The target is a DUF4279 domain-containing protein from Actinomycetota, or possibly one domain of it.

Target sequence: MAVILSRASIRIMSRELRPDDISAALGVPPTEAFEAGSPVGGRSARVYEQSVWILESGISPDRPLVDHLTSLLARVQDESRLAALRKLSDQCEIDWICFLSHADGQGTVGFPADVLRRLAAVPAGLVLDLYDE

The binder is a helical minibinder of 87 residues, starting from: MSEIEKLLDEIEKSLEKADSPEEAYKILKLLRKLLKKIDKMSIEELEKAAEYAKFLQGYMFYIGNNYERAKHIYYKFKEKIKELKSQ

Computed backbone of the complex, before any changes:
């Protein structure tokens, strides 16, 4: 039995910065962004209480989680972007968001040591969200 | 009302009033029940379900990491709509 789908993203949230500020600091546009105070939509009166900036890996969900993370690391691994991420962490919460879907039973996901070191260079939490189909 | 119509109505009403993690999890469960019936849903019903999953994604933002589950469900409804429109 194995993981059916994998997705990964970098998520940056801030009560102080707008998504455009985050994009400018990183020199990278997001896949999806929501500004604090904007409506979540539909019939709800709720608004986003923080700005949300999301960069998705953009590769097929058929690919293993490590491939998604490696793709994202390639986008942010240069020294200037890592420095920008460290500075952003003073005003933002940064997370690696990993989504894994599976069907009936158990599976494993492994992280090569070099991937773990590269992930840890970003001042971010690591979140694994597991979904049973 | 059909079972699908009842579920859609219940989700809509719940989304209007939801203001807690517990209510958000209930809506997620209802969307999962719809997914079990996905092959019996019309395009109009699928579009409503996708809209509700999208709203839940934004709403679940405050209860941690469950918004990816709502996004996943959203993609399942959207892919089904795409499949039906390509027939």
């Amino acid at each position: 039995m194995a993981v059916i789908l994998s997705r990964a993203s970098i998520r940056i949230m801030s009560r102080e910065l707008r998504p455009d500020d985050i994009s400018a600091a990183l020199g990278v546009p997001p896949t999806e962004a929501f500004e604090a105070g904007s409506p979540v939509g539909g019939r709800s009166a709720r608004v986003y209480e923080q700005s949300v900036w999301i960069l998705e890996s953009g590769i097929s969900p058929d690919r293993p989680l490590v491939d998604h993370l490696t793709s994202l690391l390639a986008r942010v691994q240069d020294e200037s972007r890592l420095a920008a991420l460290r500075k952003l962490s003073d005003q933002c919460e940064i997370d690696w968001i990993c989504f894994l879907s599976h069907a009936d039973g158990q599976g494993t996901v492994g992280f090569p040591a070099d991937v773990l070191r590269r992930l840890a260079a970003v001042p971010a939490g690591l979140v694994l969200d597991l979904y049973d189909e | 009302m059909s079972e699908i119509e009842k579920l859609l109505d219940e989700i809509e009403k719940s989304l209007e009033k939801a203001d807690s993690p517990e209510e958000a999890y209930k809506i997620l469960k209802l969307l999962r029940k719809l997914l079990k019936k996905i092959d019996k849903m019309s395009i109009e019903e699928l579009e409503k379900a996708a809209e509700y999953a999208k709203f839940l994604q934004g709403y679940m933002f405050y209860i941690g990491n469950n918004y990816e589950r709502a996004k996943h469900i959203y993609y399942k409804f959207k892919e089904k709509i795409k499949e039906l429109k390509s027939q």

The site spans target strands bearing hydrophobic residues (F34, I54, F99, Y131) and charged ones (R7, R11, E32, E56, D129), along with the V40–Y48 loop and E133. All structures and binding effects here are computed, not measured, and may be mistaken. Each variant is built on and compared with the current lead, initially the starting design.

## Variant 1

In Y59F/I73K, binder Y59 starts out against target R46, while I73 grazes target Y131. The variant is predicted to bind worse. F59 keeps its packing and K73 hydrogen-bonds to Y131, but binder R32 leaves that ring and binder K76 loses its salt bridge to target E133. These losses may outweigh the new bond.

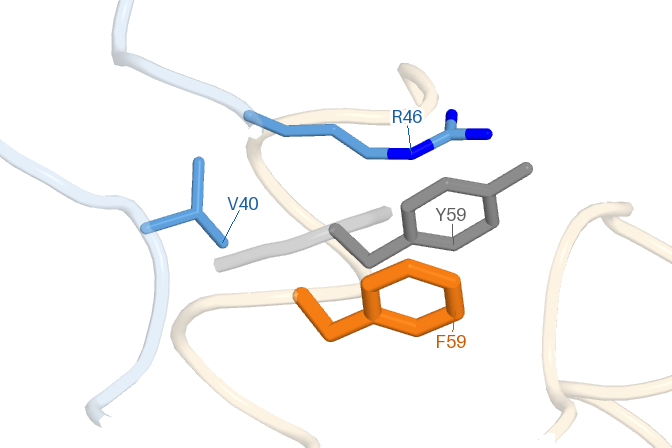
Y59F near target V40 and R46, with the old side chain gray, the new one orange and target residues blue. The close-ups each come from a single predicted structure, whose polar contacts are dashed; the text follows the consensus of the predictions, so the two can differ.

## Variant 2

N65R/K71Y replaces an asparagine that brushes target R11 and a lysine salt-bridged to target E32 and E56. Predicted affinity falls sharply, and no reliable binding arrangement emerges. Losing the bridges or bringing an arginine near R11 could each be responsible.

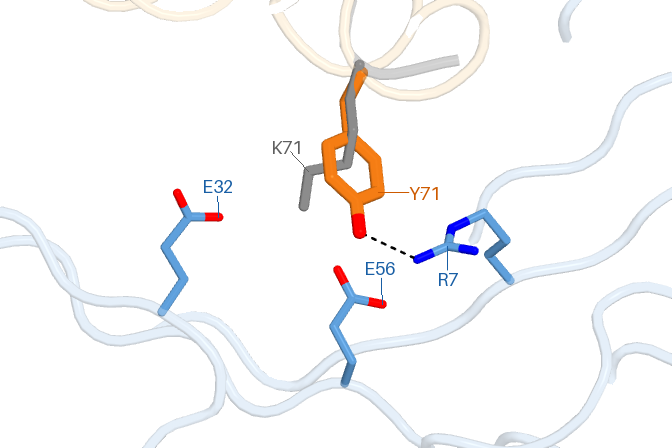
K71Y with target R7, E32 and E56.

## Variant 3

E68K changes a glutamate resting on target I97 and F99. This variant is predicted to bind much worse, and its placement is uncertain. Lysine could offer similar packing, so the reversed charge, near target R7, is the likelier problem.

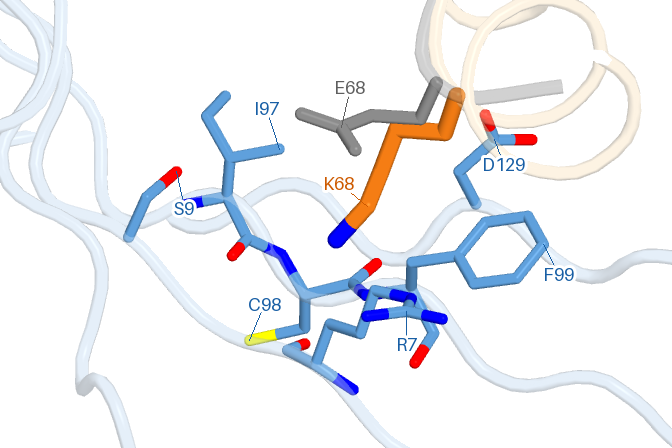
E68K laid onto the earlier design's pose, with target R7, I97, F99 and D129.

## Variant 4

K37M/G58K/F61A/Y75D alters K37, which has no stable contact; G58, just reaching target V40 and Y48; F61, against target M13 and V52; and Y75, against target R7. Predicted affinity is about unchanged.

K58 and A61 meet target F34, K58's backbone hydrogen-bonds to Y48, and D75 forms a salt bridge with R7. Binder Y62 leaves target R46 and E49, so gains and losses may cancel.

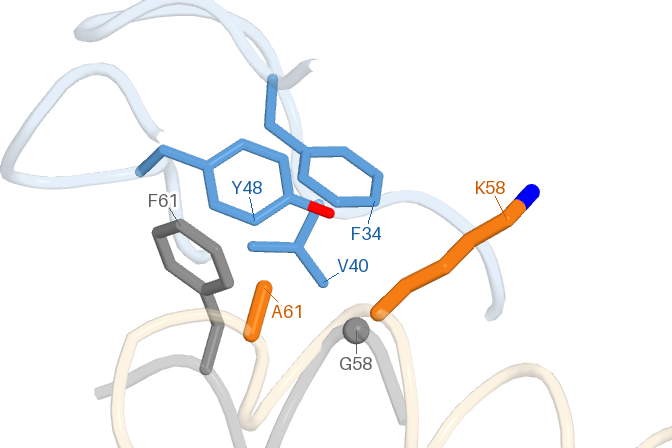
F61A and G58K near target F34, V40 and Y48, with the old binder laid onto the new pose.

## Variant 5

K76L replaces a lysine salt-bridged to target E133. Predicted affinity falls. Leucine only skims target L5, and although binder H72 now packs there too, this apparently cannot repay the lost charge pair.

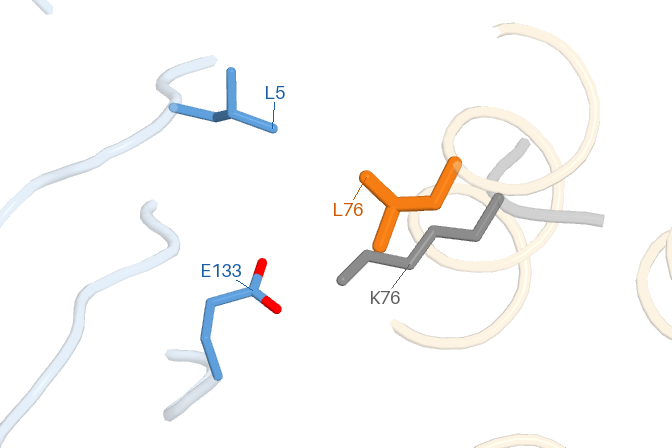
K76L with target L5 and E133.

## Variant 6

Before Y67H/H72S, Y67 lightly touches target R11, while H72 lies on target F99 and Y131 and hydrogen-bonds to E133. The pair is predicted to bind far worse, with no dependable model of the complex. Serine may be too small to cover the aromatic rings, though Y67H could also contribute.

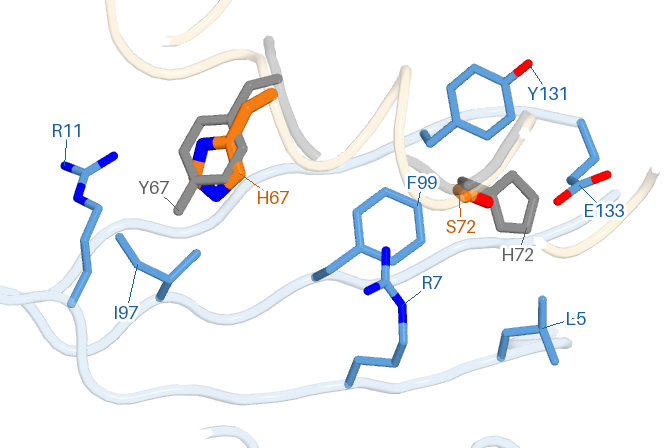
H72S and Y67H with target R11, F99, Y131 and E133.

## Variant 7

In L15I/G58K/N66Y/E68D, L15 has no lasting target contact, G58 grazes target V40 and Y48, N66 grazes target D129, and E68 rests on target I97 and F99. Predicted affinity rises, and all four replacements enter the current lead.

K58 forms a salt bridge with target E32, packs on F34 and makes a backbone hydrogen bond to Y48. D68 keeps the negative charge and F99 contact, while I15 and Y66 hold no steady contacts. K58 is a plausible contributor, but its effect is not isolated.

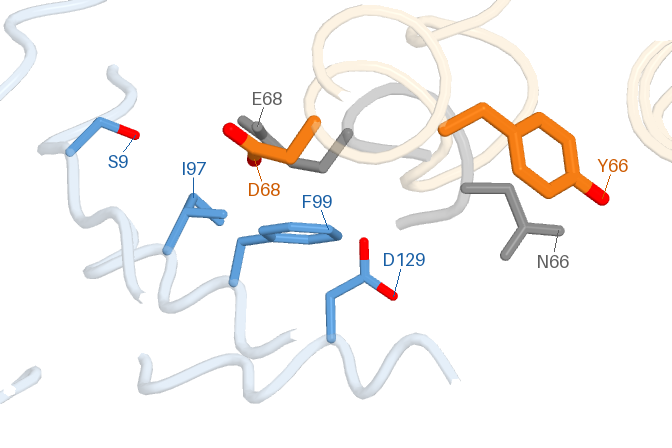
E68D and N66Y with target S9, I97, F99 and D129.

## Variant 8

I73H changes the isoleucine at the edge of target Y131. The variant is predicted to bind worse. Histidine packs on Y131 and hydrogen-bonds to it, yet binder R32 again leaves the ring and binder K76 loses target E133. As with lysine, engaging Y131 from here seems to displace more useful contacts.

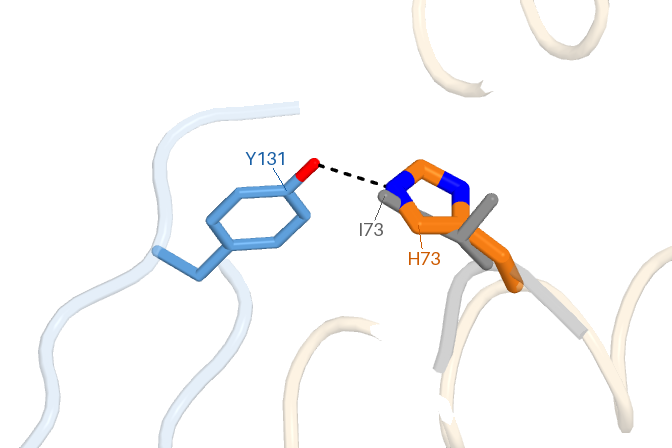
I73H beside target Y131.

## Variant 9

R32V/Y62F/Y75D/K76E replaces R32, which contacts target Y131 and the D132 backbone; Y62, on target Y48; Y75, on target R7; and K76, paired with target E133. There is a large fall in predicted affinity.

F62 packs on target R46 and E49, and D75 pairs with R7. However, V32 and E76 lose their partners, and binder H72 releases Y131 and E133. The lost hold on this end of the target probably dominates.

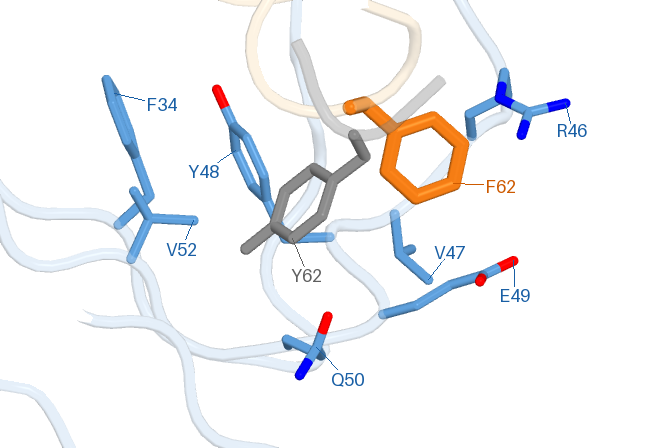
Y62F with target R46, Y48 and E49.

## Variant 10

L30K/Y59F changes L30, which makes no regular target contact, and Y59, lying against target V40 and R46. The variant is predicted to bind about as well as the current lead. K30 finds no partner and F59 preserves the packing. The hydroxyl seems dispensable here, which points toward I73K as the trouble in variant 1.

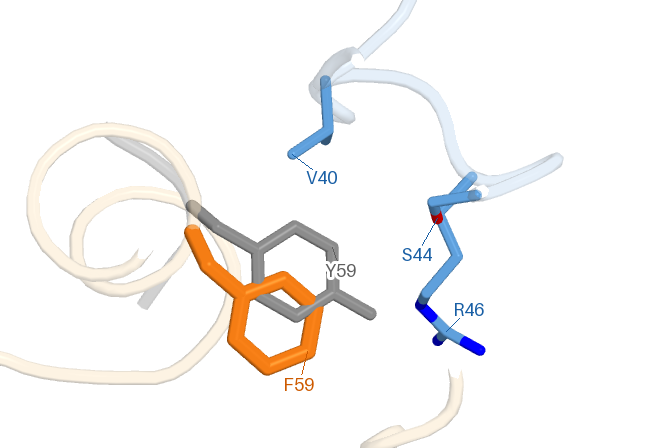
Y59F with target V40, S44 and R46.

## Variant 11

R32K/Y67R/R69L/H72E involves R32, on target Y131 and the D132 backbone, and Y67, which packs on target I54 and hydrogen-bonds to E32 and E56. R69 contacts target Y131, D129 and the L130 backbone, while H72 contacts target L5, F99, Y131 and E133. Predicted affinity drops steeply.

R67 gains salt bridges to target E32 and E56, and E72 to R7. But K32 and L69 retain only Y131 packing, and E72 abandons L5, Y131 and E133. The new charge pairs apparently cannot replace the polar links along target D129–E133.

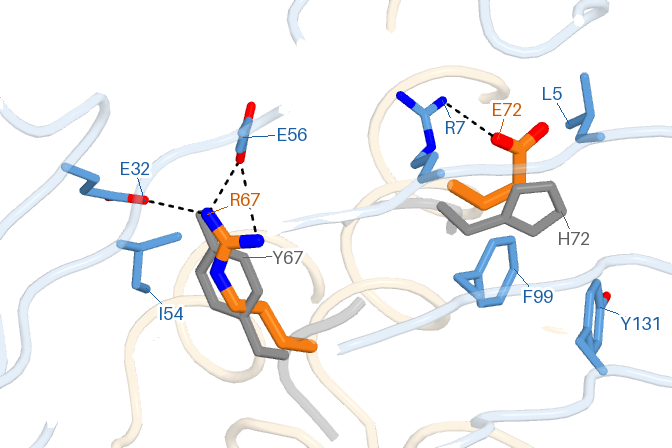
H72E and Y67R with target R7, E32, E56 and F99.

## Variant 12

Y67V/D68N/R69Y/H72M starts from Y67 on target E32, I54 and E56; D68 on target F99; R69 along target D129–Y131; and H72 on target L5, F99, Y131 and E133. It is predicted to bind much worse.

The binder shifts and V67 loses contact. N68 hydrogen-bonds to D129, but Y69 and M72 offer only packing. Losing the polar anchors of Y67 and R69 may matter, though no replacement can be singled out.

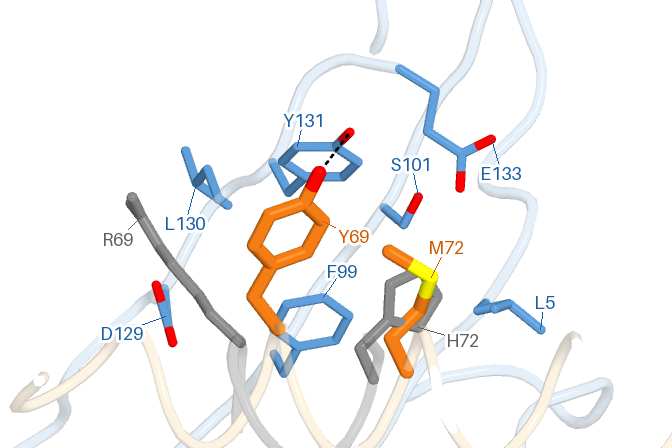
H72M and R69Y with target L5, F99, D129, Y131 and E133.

## Variant 13

D19Q/H72L changes D19, barely reaching target R46, and H72, which covers target L5, F99 and Y131 and hydrogen-bonds to E133. Predicted affinity holds roughly steady. Q19 packs on R46, and L72 on F99, Y131 and E133. Covering the rings may matter more than histidine's hydrogen bond, unless Q19 masks a loss.

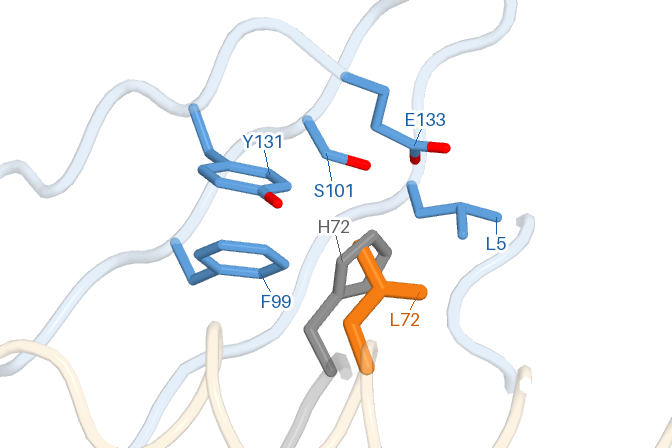
H72L with target L5, F99, Y131 and E133.

## Variant 14

In P21D/Y62M, P21 has no persistent target contact and Y62 rests on target Y48. The variant is predicted to bind better and becomes the current lead. D21 forms a salt bridge with target R46, while M62 packs on V40, R46 and Y48. An opposite charge and a flexible hydrophobic chain both plausibly suit this loop, but their shares are unknown.

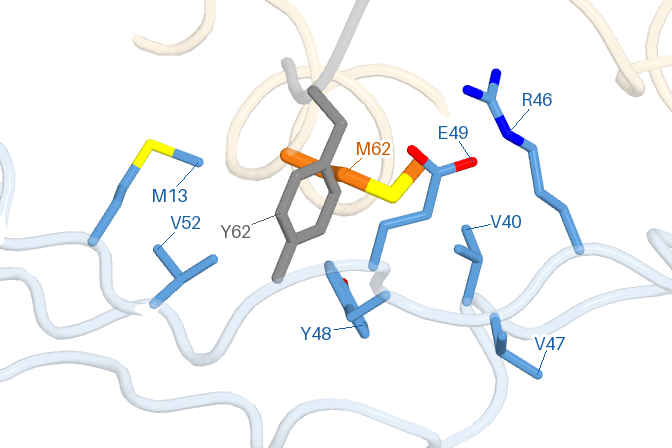
Y62M with target V40, R46 and Y48.

## Variant 15

N65L replaces an asparagine that now hydrogen-bonds to target R11 and packs on V127. Predicted affinity falls. Leucine instead lies against target D129, and binder F55 loses target S44. A nonpolar group may sit poorly between the charges of R11 and D129.

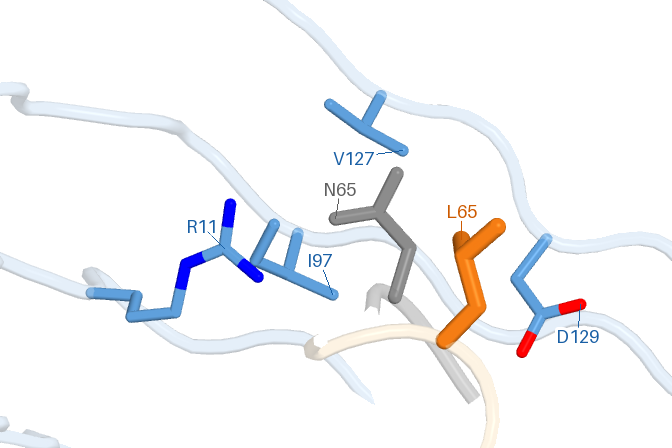
N65L with target R11, V127 and D129.

## Variant 16

E16D/A18S/Y59R/I73R alters E16, salt-bridged to target R43; A18, whose backbone hydrogen-bonds to target S44; Y59, packed on target V40 and R46 and hydrogen-bonded to the latter; and I73, grazing target Y131. This combination is predicted to bind far worse.

D16 keeps its bridge, but S18 loses contact and R59 puts positive charge near R46. R73 engages Y131 while binder K76 again loses target E133. Repulsion and lost contacts probably add up.

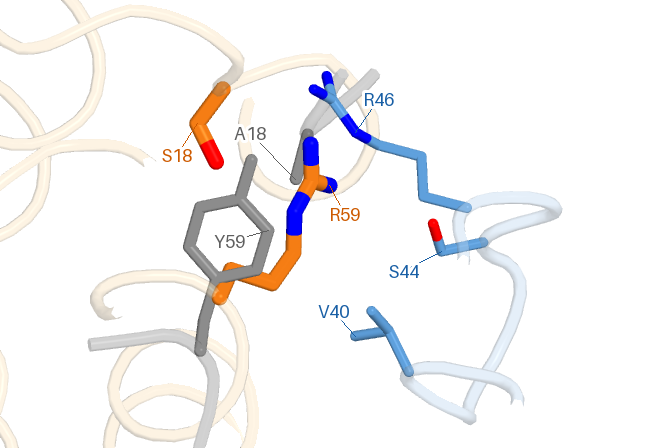
Y59R and A18S with target V40, S44 and R46.

## Variant 17

F61A trims a ring that now packs on target E32, F34 and I54. Predicted affinity rises, and the replacement is kept. Alanine touches only F34, and binder N65 loses its hydrogen bond to target R11, so the contacts do not explain the gain. Relief of crowding is possible, and variant 4's other replacements or different background may have hidden such a benefit.

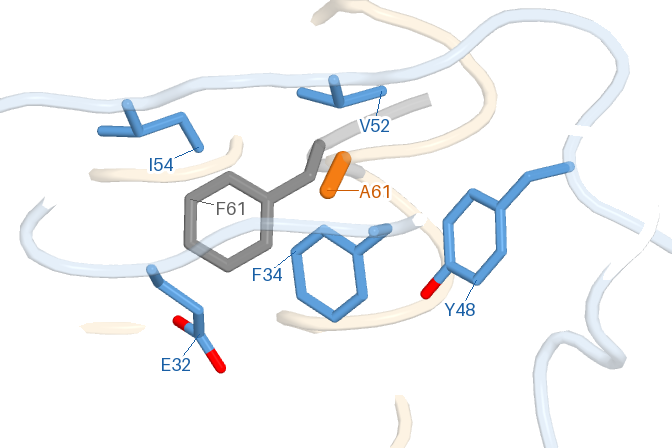
F61A with target E32, F34 and I54.

## The resulting design

The best design overall carries L15I/P21D/G58K/F61A/Y62M/N66Y/E68D. It is predicted to bind far better than the start, with a confidently modelled interface.

Final sequence: MSEIEKLLDEIEKSIEKADSDEEAYKILKLLRKLLKKIDKMSIEELEKAAEYAKFLQKYMAMIGNYYDRAKHIYYKFKEKIKELKSQ

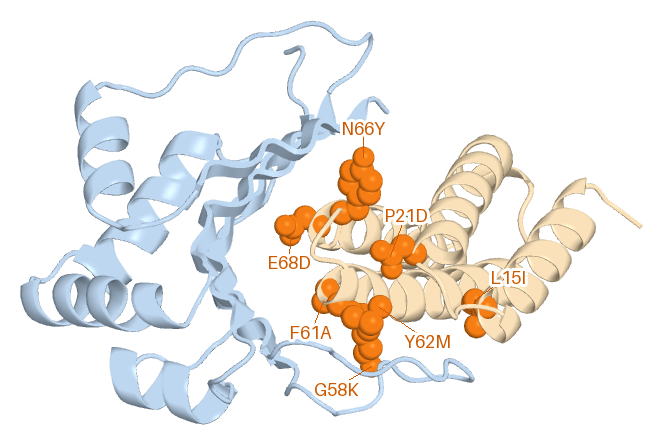
The whole final complex, with the target pale blue, the binder pale orange and side chains that differ from the start as orange spheres.

## What the predictions favor

Along target D129–E133, the predictions favor long, positive binder side chains: R32 and R69 for packing and backbone hydrogen bonds, and R69 and K76 for salt bridges. Binder position 72 should cover target F99 and Y131, with histidine or perhaps leucine.

Across the neighboring strands, the favored binder has an acid at 68, polar N65, and small A61 beside K58 on target F34. Its Y67 and K71 meet target E32 and E56, though neither is tested alone. At the target loop, it offers an aromatic ring at 59, methionine at 62, and acidic D21 facing target R46, the last two supported only as a pair.

The predictions argue against lysine at binder position 68, leucine at 65 or 76, and probably positive charge at 59. They also disfavor polar or basic replacements for I73, whose new hydrogen bond repeatedly comes with the loss of K76's salt bridge.